Biochemist: Which surface of the target, nucleoredoxin from Cacopsylla melanoneura, does this 90-residue minibinder cover?

Structural biologist: An exposed strand edge, which pairs with a binder strand, and the neighbouring helix and groove, where a binder helix lies. All structures and outcomes here are computed predictions, with no binding measured.

Biochemist: The target sequence is MSINSPICTSSPKISNIDQSVELLSSVSKFDLGGRCSRNGQERITFHTLTSSCQVLGLYFSAHWCPPCKAFTPQLIETYWTLKEEGRQFEIIFISSDRSETSYQTYLNCMPWLSIPYNHSTTRSSLATLYNIQGIPSLVLLSCKEKKNSKF

The starting binder, our first parent sequence, is QRRVRLKFPDPDVELGPGEITIHFHPFPFFEDEDDDERRRRIRRMVIFLIKLILDFMESEDDDDDDGPEELEELAEQFQERYREEFRRNQ

Backbone model:
């Protein structure tokens, strides 16, 4: 029994960002896209990623999805354009693919990070959290330090 | 926690504290436009939208009074640009 107050008990309110941090922090190692410029020997965790990031994009997509296949090349060009401008913008791919093979084939074309395919609960929890009703979808999260939550 | 939903023809944009959700639907089909022109148009819109949002999210303004007004300005800028890119080609 929690003894925070003898009269009433208040439940903590957890924002979408706080829940995202919890879910993303549970990923021990992100997968690298096939076009990622990061050192493949370096282990990338959520903490490592956010130390160099002002805006984080959660990209919900799948290889079987024709609108996604049309959009992904545009997002790739945007990503590199922003990187060349020095913007601290990172993307994590969240797959709705139906097999590991489809996931890996699609990821091989991407320059960013991804939640591993076998973390299906994490992927589905994030989709539910942001009410993703269709793909492609992109959620942009501020990593700005306002001292409210680690991002 | 309040969310502001902005009605755009496409994409749908949902604004909230510290987060912006963008649902990209297929861009309007232009029967006379070749694939290269369509790709260039989509790229311009995606770059514009993401840059606009990054500028908004990277703002150093700590003034609480300006938050909702800035979101409305962001929506107006995006909607104006969207109409220019797609209305002219209908």
């Amino acid at each position: 029994m929690s003894i925070n107050s003898p009269i009433c008990t208040s439940s903590p309110k957890i924002s979408n960002i706080d829940q995202s941090v919890e879910l993303l922090s549970s990923v021990s190692k992100f997968d690298l896209g096939g076009r990622c410029s990061r050192n493949g020997q370096e282990r990338i965790t959520f903490h490592t990623l956010t130390s160099s990031c002002q805006v984080l994009g959660l990209y919900f997509s799948a290889h079987w999805c024709p609108p996604c296949k049309a959009f992904t090349p545009q997002l790739i060009e945007t990503y590199w354009t922003l990187k060349e401008e020095g913007r601290q913008f990172e993307i994590i791919f969240i797959s709705s693919d139906r097999s590991e093979t489809s996931y890996q084939t699609y990821l091989n074309c991407m320059p960013w990070l991804s939640i591993p395919y076998n973390h299906s609960t994490t992927r589905s929890s994030l989709a539910t959290l942001y009410n993703i009703q269709g793909i492609p979808s992109l959620v942009l999260l501020s990593c700005k330090e306002k001292k409210n939550s680690k991002f | 926690q309040r969310r502001v939903r902005l009605k755009f023809p496409d994409p749908d944009v949902e604004l909230g504290p510290g987060e912006i959700t963008i649902h990209f639907h297929p861009f309007p089909f232009f029967e006379d436009e070749d694939d290269d022109e369509r790709r260039r148009r989509i790229r311009r819109m995606v770059i514009f939208l993401i840059k606009l949002i990054l500028d908004f999210m990277e703002s150093e303004d700590d003034d609480d009074d300006d938050g909702p007004e800035e979101l409305e300005e962001l929506a107006e800028q995006f909607q104006e640009r969207y109409r220019e890119e797609f209305r002219r080609n209908q």

Edited residues are the binder's, and their contacts are the target's. Loop residue G18 makes a backbone hydrogen bond with S142. Assume G18->I is introduced. Is binding predicted to drop?

Structural biologist: Yes, it is. Isoleucine keeps that bond and packs against S142, but the binder shifts and its helix loses contacts with F71, Q74 and T78. A branched side chain may restrict a loop that needs glycine's flexibility.

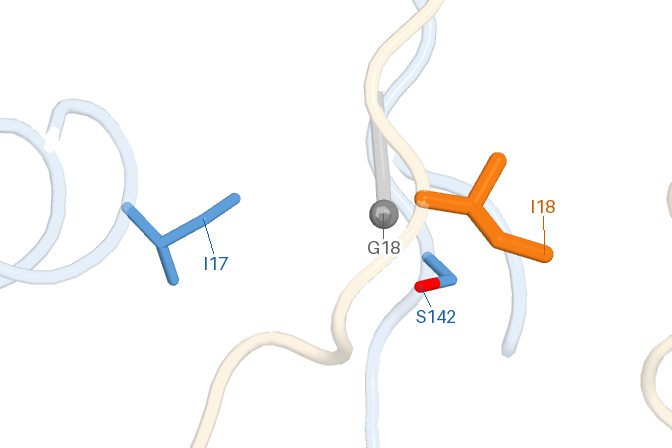
G18->I near target I17 and S142, with the old side chain gray, the new orange and target residues blue. Each close-up shows one of several predicted models, with close polar atoms joined by dashes; only those that persist from model to model count as bonds in the text.

Biochemist: On the helix, K51 touches L82 and pairs with E85, while M57 covers V55, L140, L141 and S142. How does K51->R/M57->F affect affinity?

Structural biologist: No discernible effect is predicted. Arginine keeps the salt bridge but sits near positive R87, and phenylalanine covers most of methionine's patch. The parent sequence stays.

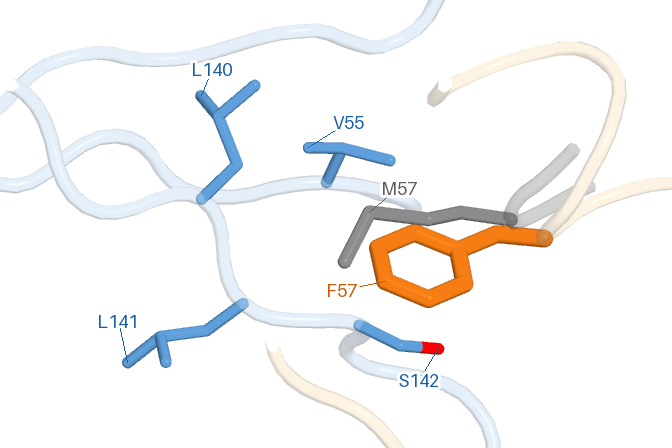
M57->F beside target V55, L140, L141 and S142.

Biochemist: Strand residue E19 contacts N16 and Y130, I22 pairs with L138's backbone, K51 bridges to E85, and S59 grazes K144. Is E19->R/I22->F/K51->I/S59->T stronger or weaker?

Structural biologist: Far weaker, by prediction, and no reliable placement emerges. Crowding at the strand or losing the salt bridge could contribute, but the edits cannot be separated.

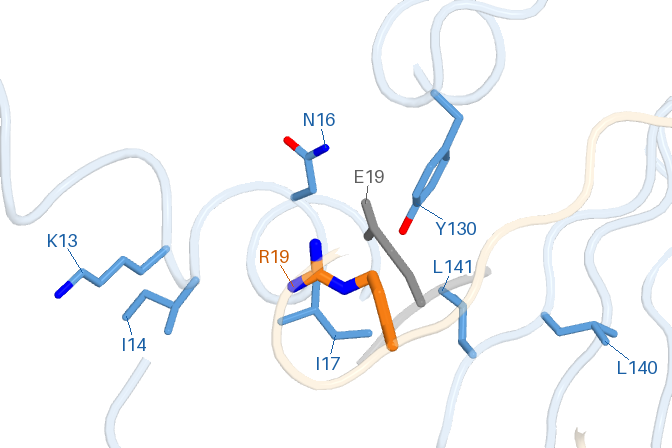
E19->R with target N16, Y130 and L141.

Biochemist: Helix residue I47 rests on T78. Would I47->L disrupt binding?

Structural biologist: No, it enhances predicted binding and joins the parent sequence. Leucine reaches T81 and L82 as well as T78. Branching farther from the backbone probably fits this face better, and leucine also suits helices.

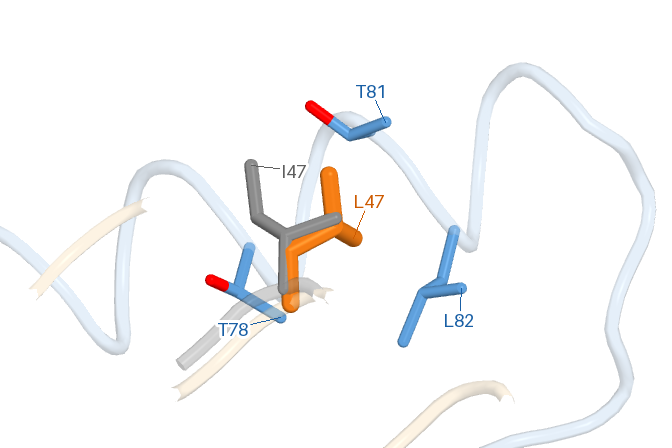
I47->L against target T78, T81 and L82.

Biochemist: I53 lies against L140, beside M57 and its patch. Does I53->S/M57->F gain affinity?

Structural biologist: Yes, predicted affinity improves, and both carry forward. Serine scarcely reaches L140, while F57 keeps the whole patch and adds a backbone hydrogen bond to K144. The smaller neighbour may make room for the ring, though neither edit is tested alone.

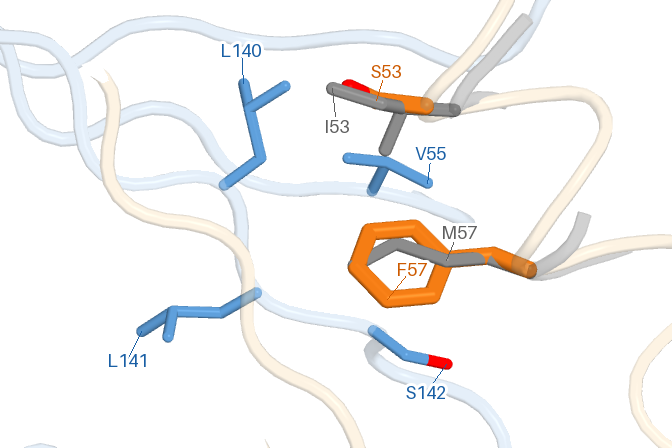
I53->S/M57->F by target V55, L140, L141 and S142.

Biochemist: I20 pairs with L140's backbone. Verdict on I20->Y?

Structural biologist: Strongly detrimental in the model. The pairing with L140 disappears and the binder moves. Tyrosine is probably too bulky for this strand position.

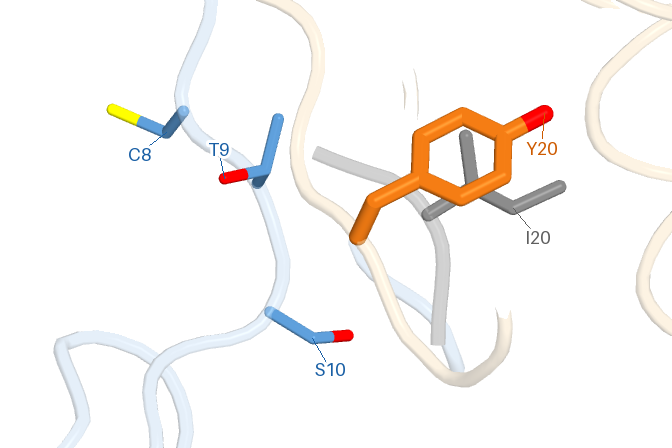
I20->Y, with the old binder overlaid on the new pose, near target C8, T9 and S10.

Biochemist: D62 has no lasting target contact. With D62->E, is binding predicted to drop?

Structural biologist: No, it should stay level. Glutamate finds no steady partner either. Binder E60 gains a salt bridge to K146, without evident benefit, and the parent sequence stands.

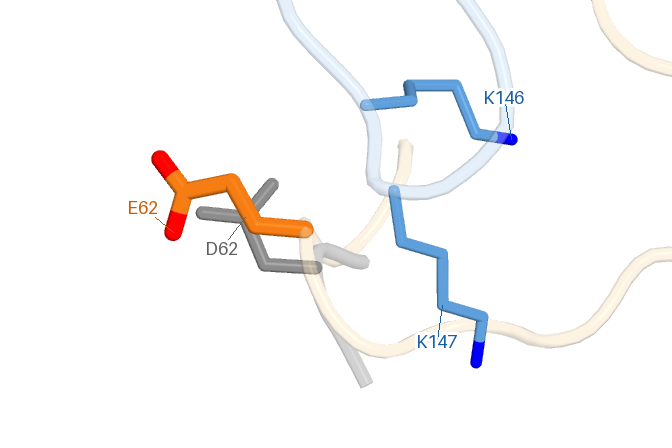
D62->E near target K146 and K147.

Biochemist: R3 brushes N16 and Y130, and helix residue R43 lies against Q74 and E77. What does R3->N/R43->E do to affinity?

Structural biologist: Predicted affinity falls sharply. N3 has no steady contact, E43 sits near negative E77, and neighbouring packing loosens. Charge repulsion is a plausible cause, although the R3 edit may contribute.

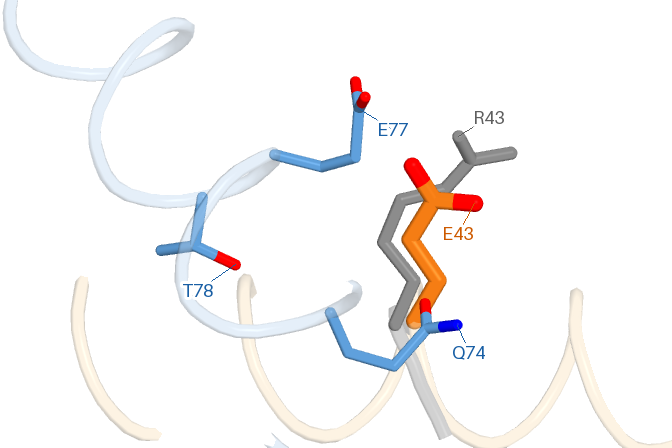
R43->E facing target Q74, E77 and T78.

Biochemist: E19 hydrogen-bonds to N16, and R39 just reaches Q74. Is E19->M/R39->Q stronger or weaker?

Structural biologist: Neither; they are modelled as about equal, so neither edit is kept. Methionine trades N16 for packing on Y130 and L141, perhaps an even exchange. Q39 remains peripheral.

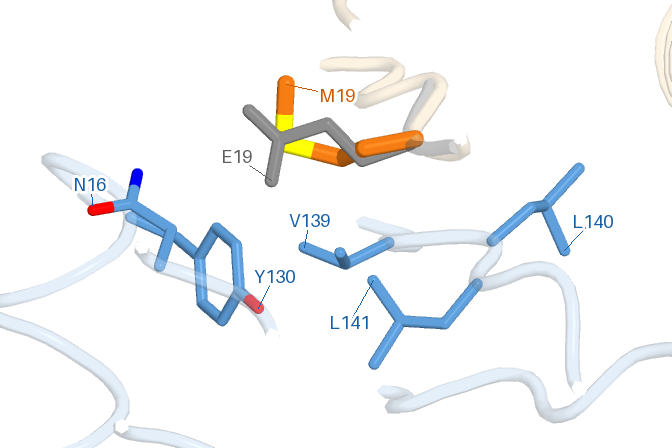
E19->M among target N16, Y130 and L141.

Biochemist: Q1 grazes K13 and I14, E19 bonds to N16, F24 sits on F71 and P136, and K51 contacts L82 and E85. Would Q1->N/E19->R/F24->Y/K51->R disrupt binding?

Structural biologist: No, predicted binding looks undisturbed. N1 loses contact, R19 bonds to Y130's backbone, Y24 adds P67, and R51 keeps E85. Gains and losses may cancel, and the parent sequence remains.

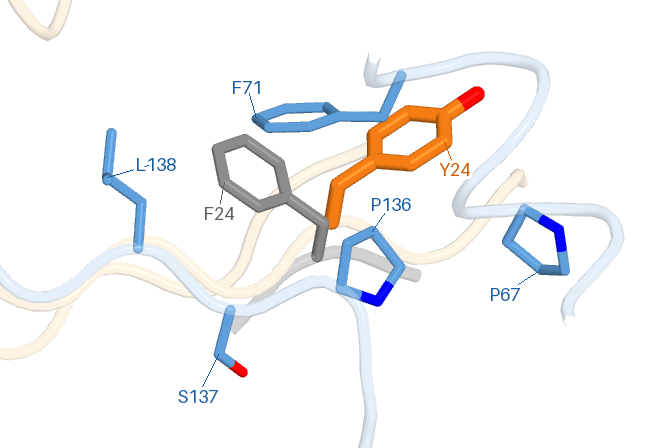
F24->Y with target P67, F71 and P136.

Biochemist: Q1 is marginal, while helix residue I50 nestles among T78, F89 and L138. Does Q1->S/I50->R gain affinity?

Structural biologist: No, predicted affinity plunges, and the model cannot place the binder confidently. Burying arginine's charge in that hydrophobic groove is the likelier cause, though it is not isolated.

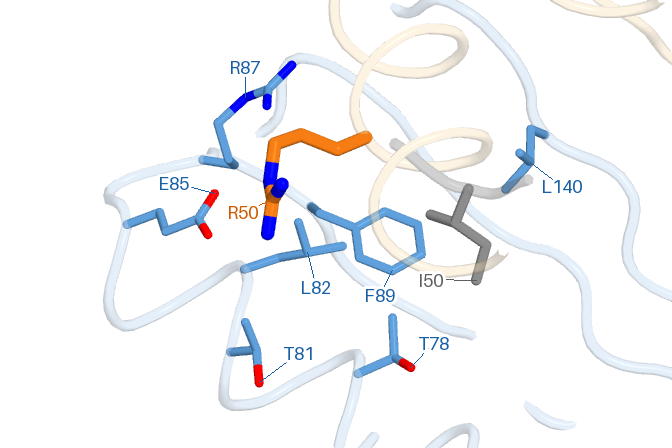
I50->R overlaid on the earlier pose, near target T78, L82, F89 and L140.

Biochemist: E19 contacts N16, and loop residue P26 rests on P67. Verdict on E19->R/P26->S?

Structural biologist: Neutral, as computed, so neither carries forward. Arginine lies across Y130, V139 and L141, perhaps offsetting serine's fainter contact with P67.

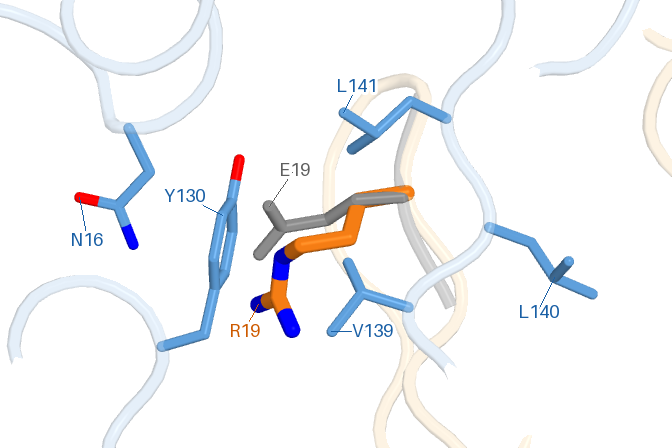
E19->R across target Y130, V139 and L141.

Biochemist: From those same N16 and P67 contacts, assume E19->R/P26->I instead. Is binding predicted to drop?

Structural biologist: Yes, steeply. R19 packs as in the previous round, so the difference points to isoleucine. It contacts F71 rather than P67, and binder F24 loses its packing on P136. Its bulk probably distorts a loop that accommodates proline or serine.

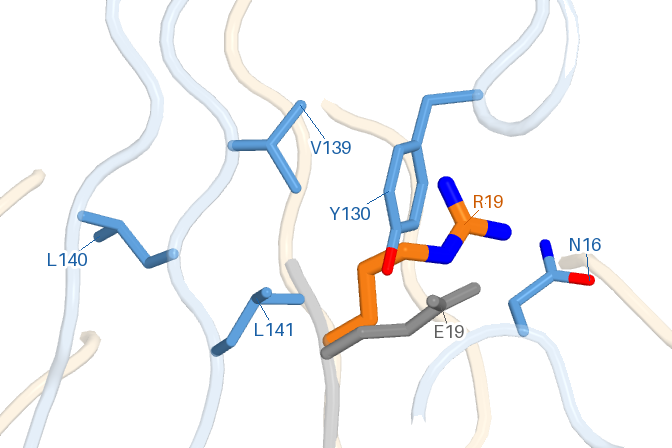
E19->R with target N16, Y130, V139 and L141.

Biochemist: Helix residue V46 touches F71, L75 and T78, while D63 has no steady partner. How does V46->Q/D63->N affect affinity?

Structural biologist: A large decrease is predicted. Glutamine keeps F71 and hydrogen-bonds to Q74 but gives up L75 and T78; N63 stays unengaged. A polar side chain probably suits this largely hydrophobic spot poorly.

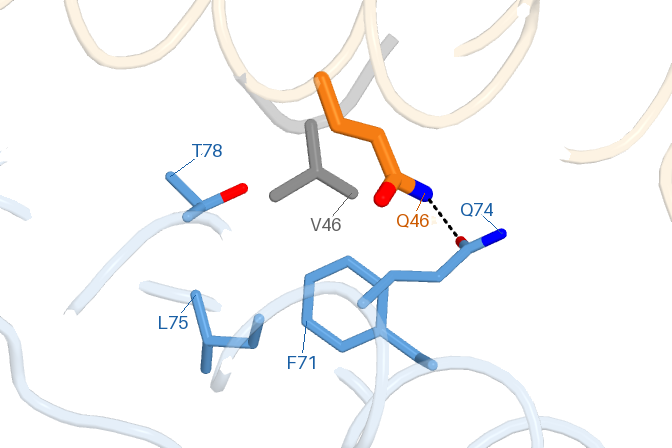
V46->Q among target F71, Q74, L75 and T78.

Biochemist: Q1 only skims K13 and I14. Is Q1->R stronger or weaker?

Structural biologist: About equal in the prediction, so it is left out. Arginine makes no lasting contact, suggesting this terminus contributes little.

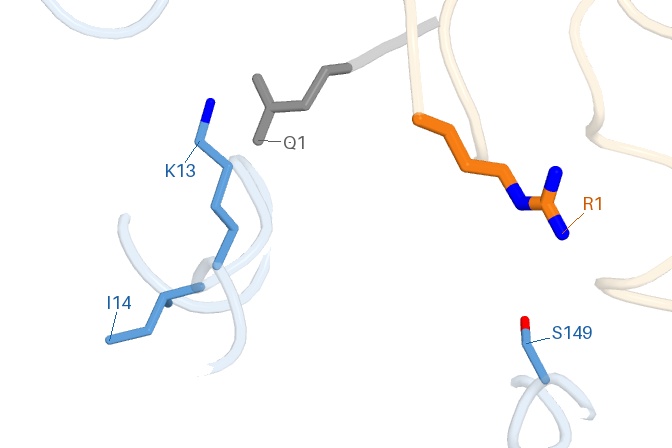
Q1->R near target K13, I14 and S149.

Biochemist: K51 contacts L82 and E85, and L54 touches V55, L82 and R87. Would K51->R/L54->F disrupt binding?

Structural biologist: No, predicted binding strengthens, and both enter the parent sequence. R51 keeps the E85 bridge, while F54 meets Q54, V55, R87 and F89. The ring plausibly fills the groove better. K51->R appeared in neutral combinations earlier, which hints at phenylalanine without isolating it.

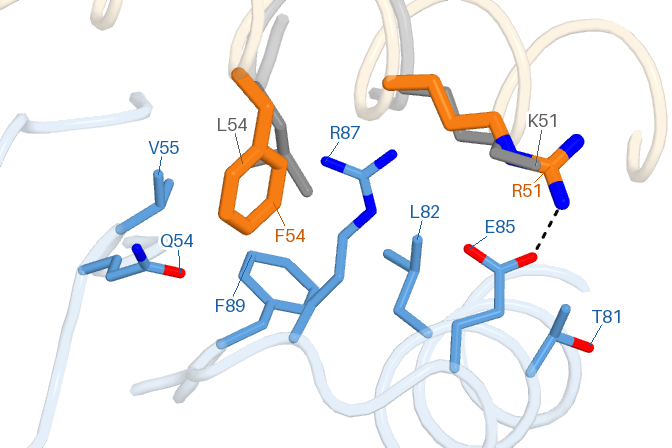
K51->R/L54->F by target V55, E85, R87 and F89.

Biochemist: F24 packs against F71 and P136 and pairs with P136's backbone. Does F24->Y alone gain affinity?

Structural biologist: No, predicted affinity falls. Tyrosine keeps those contacts, so they offer little explanation, though binder H23 loses its hydrogen bond to S137. Since this edit was tolerated earlier in combination, its cost may depend on context.

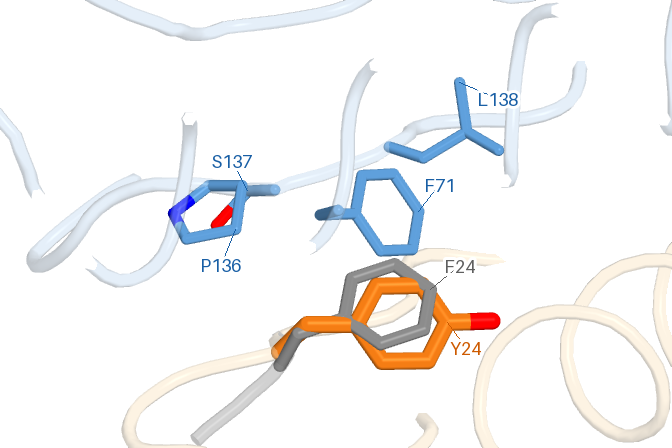
F24->Y beside target F71, P136 and S137.

Biochemist: I20 pairs with L140, H23 touches I132 and bonds to S137, R39 lies on Q74, and D61 makes a backbone hydrogen bond with K147. Verdict on I20->V/H23->T/R39->A/D61->R?

Structural biologist: Beneficial by prediction, and all are kept. V20 preserves the pairing, T23 holds S137 and touches G134, A39 largely leaves Q74, and R61 bonds to S142 and packs against K144. Valine and threonine favor strands, which may help, but no single edit can take the credit.

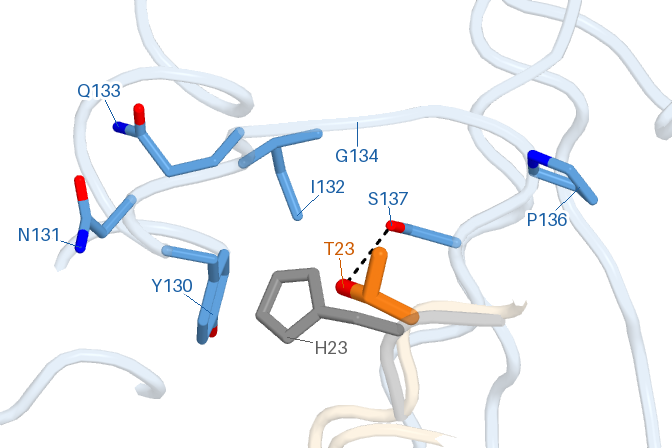
H23->T near target I132, G134 and S137.

Biochemist: Which design is best overall?

Structural biologist: That one, predicted to bind far better than the start, with a confidently modelled interface. It carries I20->V/H23->T/R39->A/I47->L/K51->R/I53->S/L54->F/M57->F/D61->R.

Its sequence is QRRVRLKFPDPDVELGPGEVTITFHPFPFFEDEDDDERARRIRRMVLFLIRLSFDFFESERDDDDDGPEELEELAEQFQERYREEFRRNQ

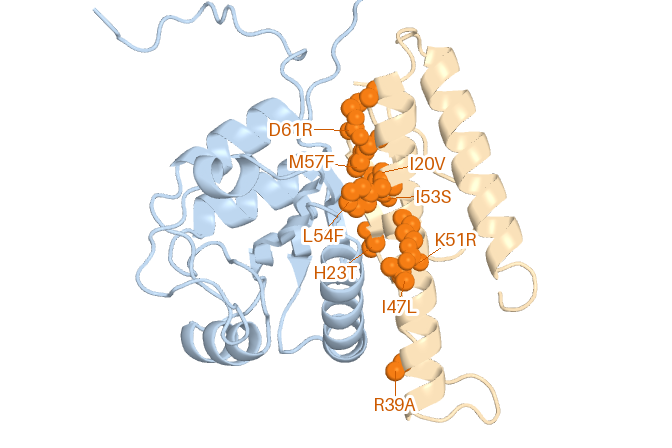
The final complex, with the target pale blue, the binder pale orange and changed side chains as orange spheres.

Biochemist: So what does this target want from a binder?

Structural biologist: The predictions favor a strand paired with target P136, L138, L140 and S142. On the binder, that means glycine at 18, a compact aliphatic residue at 20, a hydrogen-bonding side chain at 23, phenylalanine at 24 and something small at 26. Position 19 accepts varied long side chains.

They also favor a hydrophobic helix face, with binder V46, L47 and I50 along the target's helix and groove, and F54 and F57 over target V55, F89 and L140, accompanied by a small residue at 53. Positive residues at binder 43 and 51 complement target E77 and E85.

They disfavor bulk at binder 18, 20 and 26 and, less certainly because those edits came in pairs, negative charge at 43, polarity at 46 and buried charge at 50.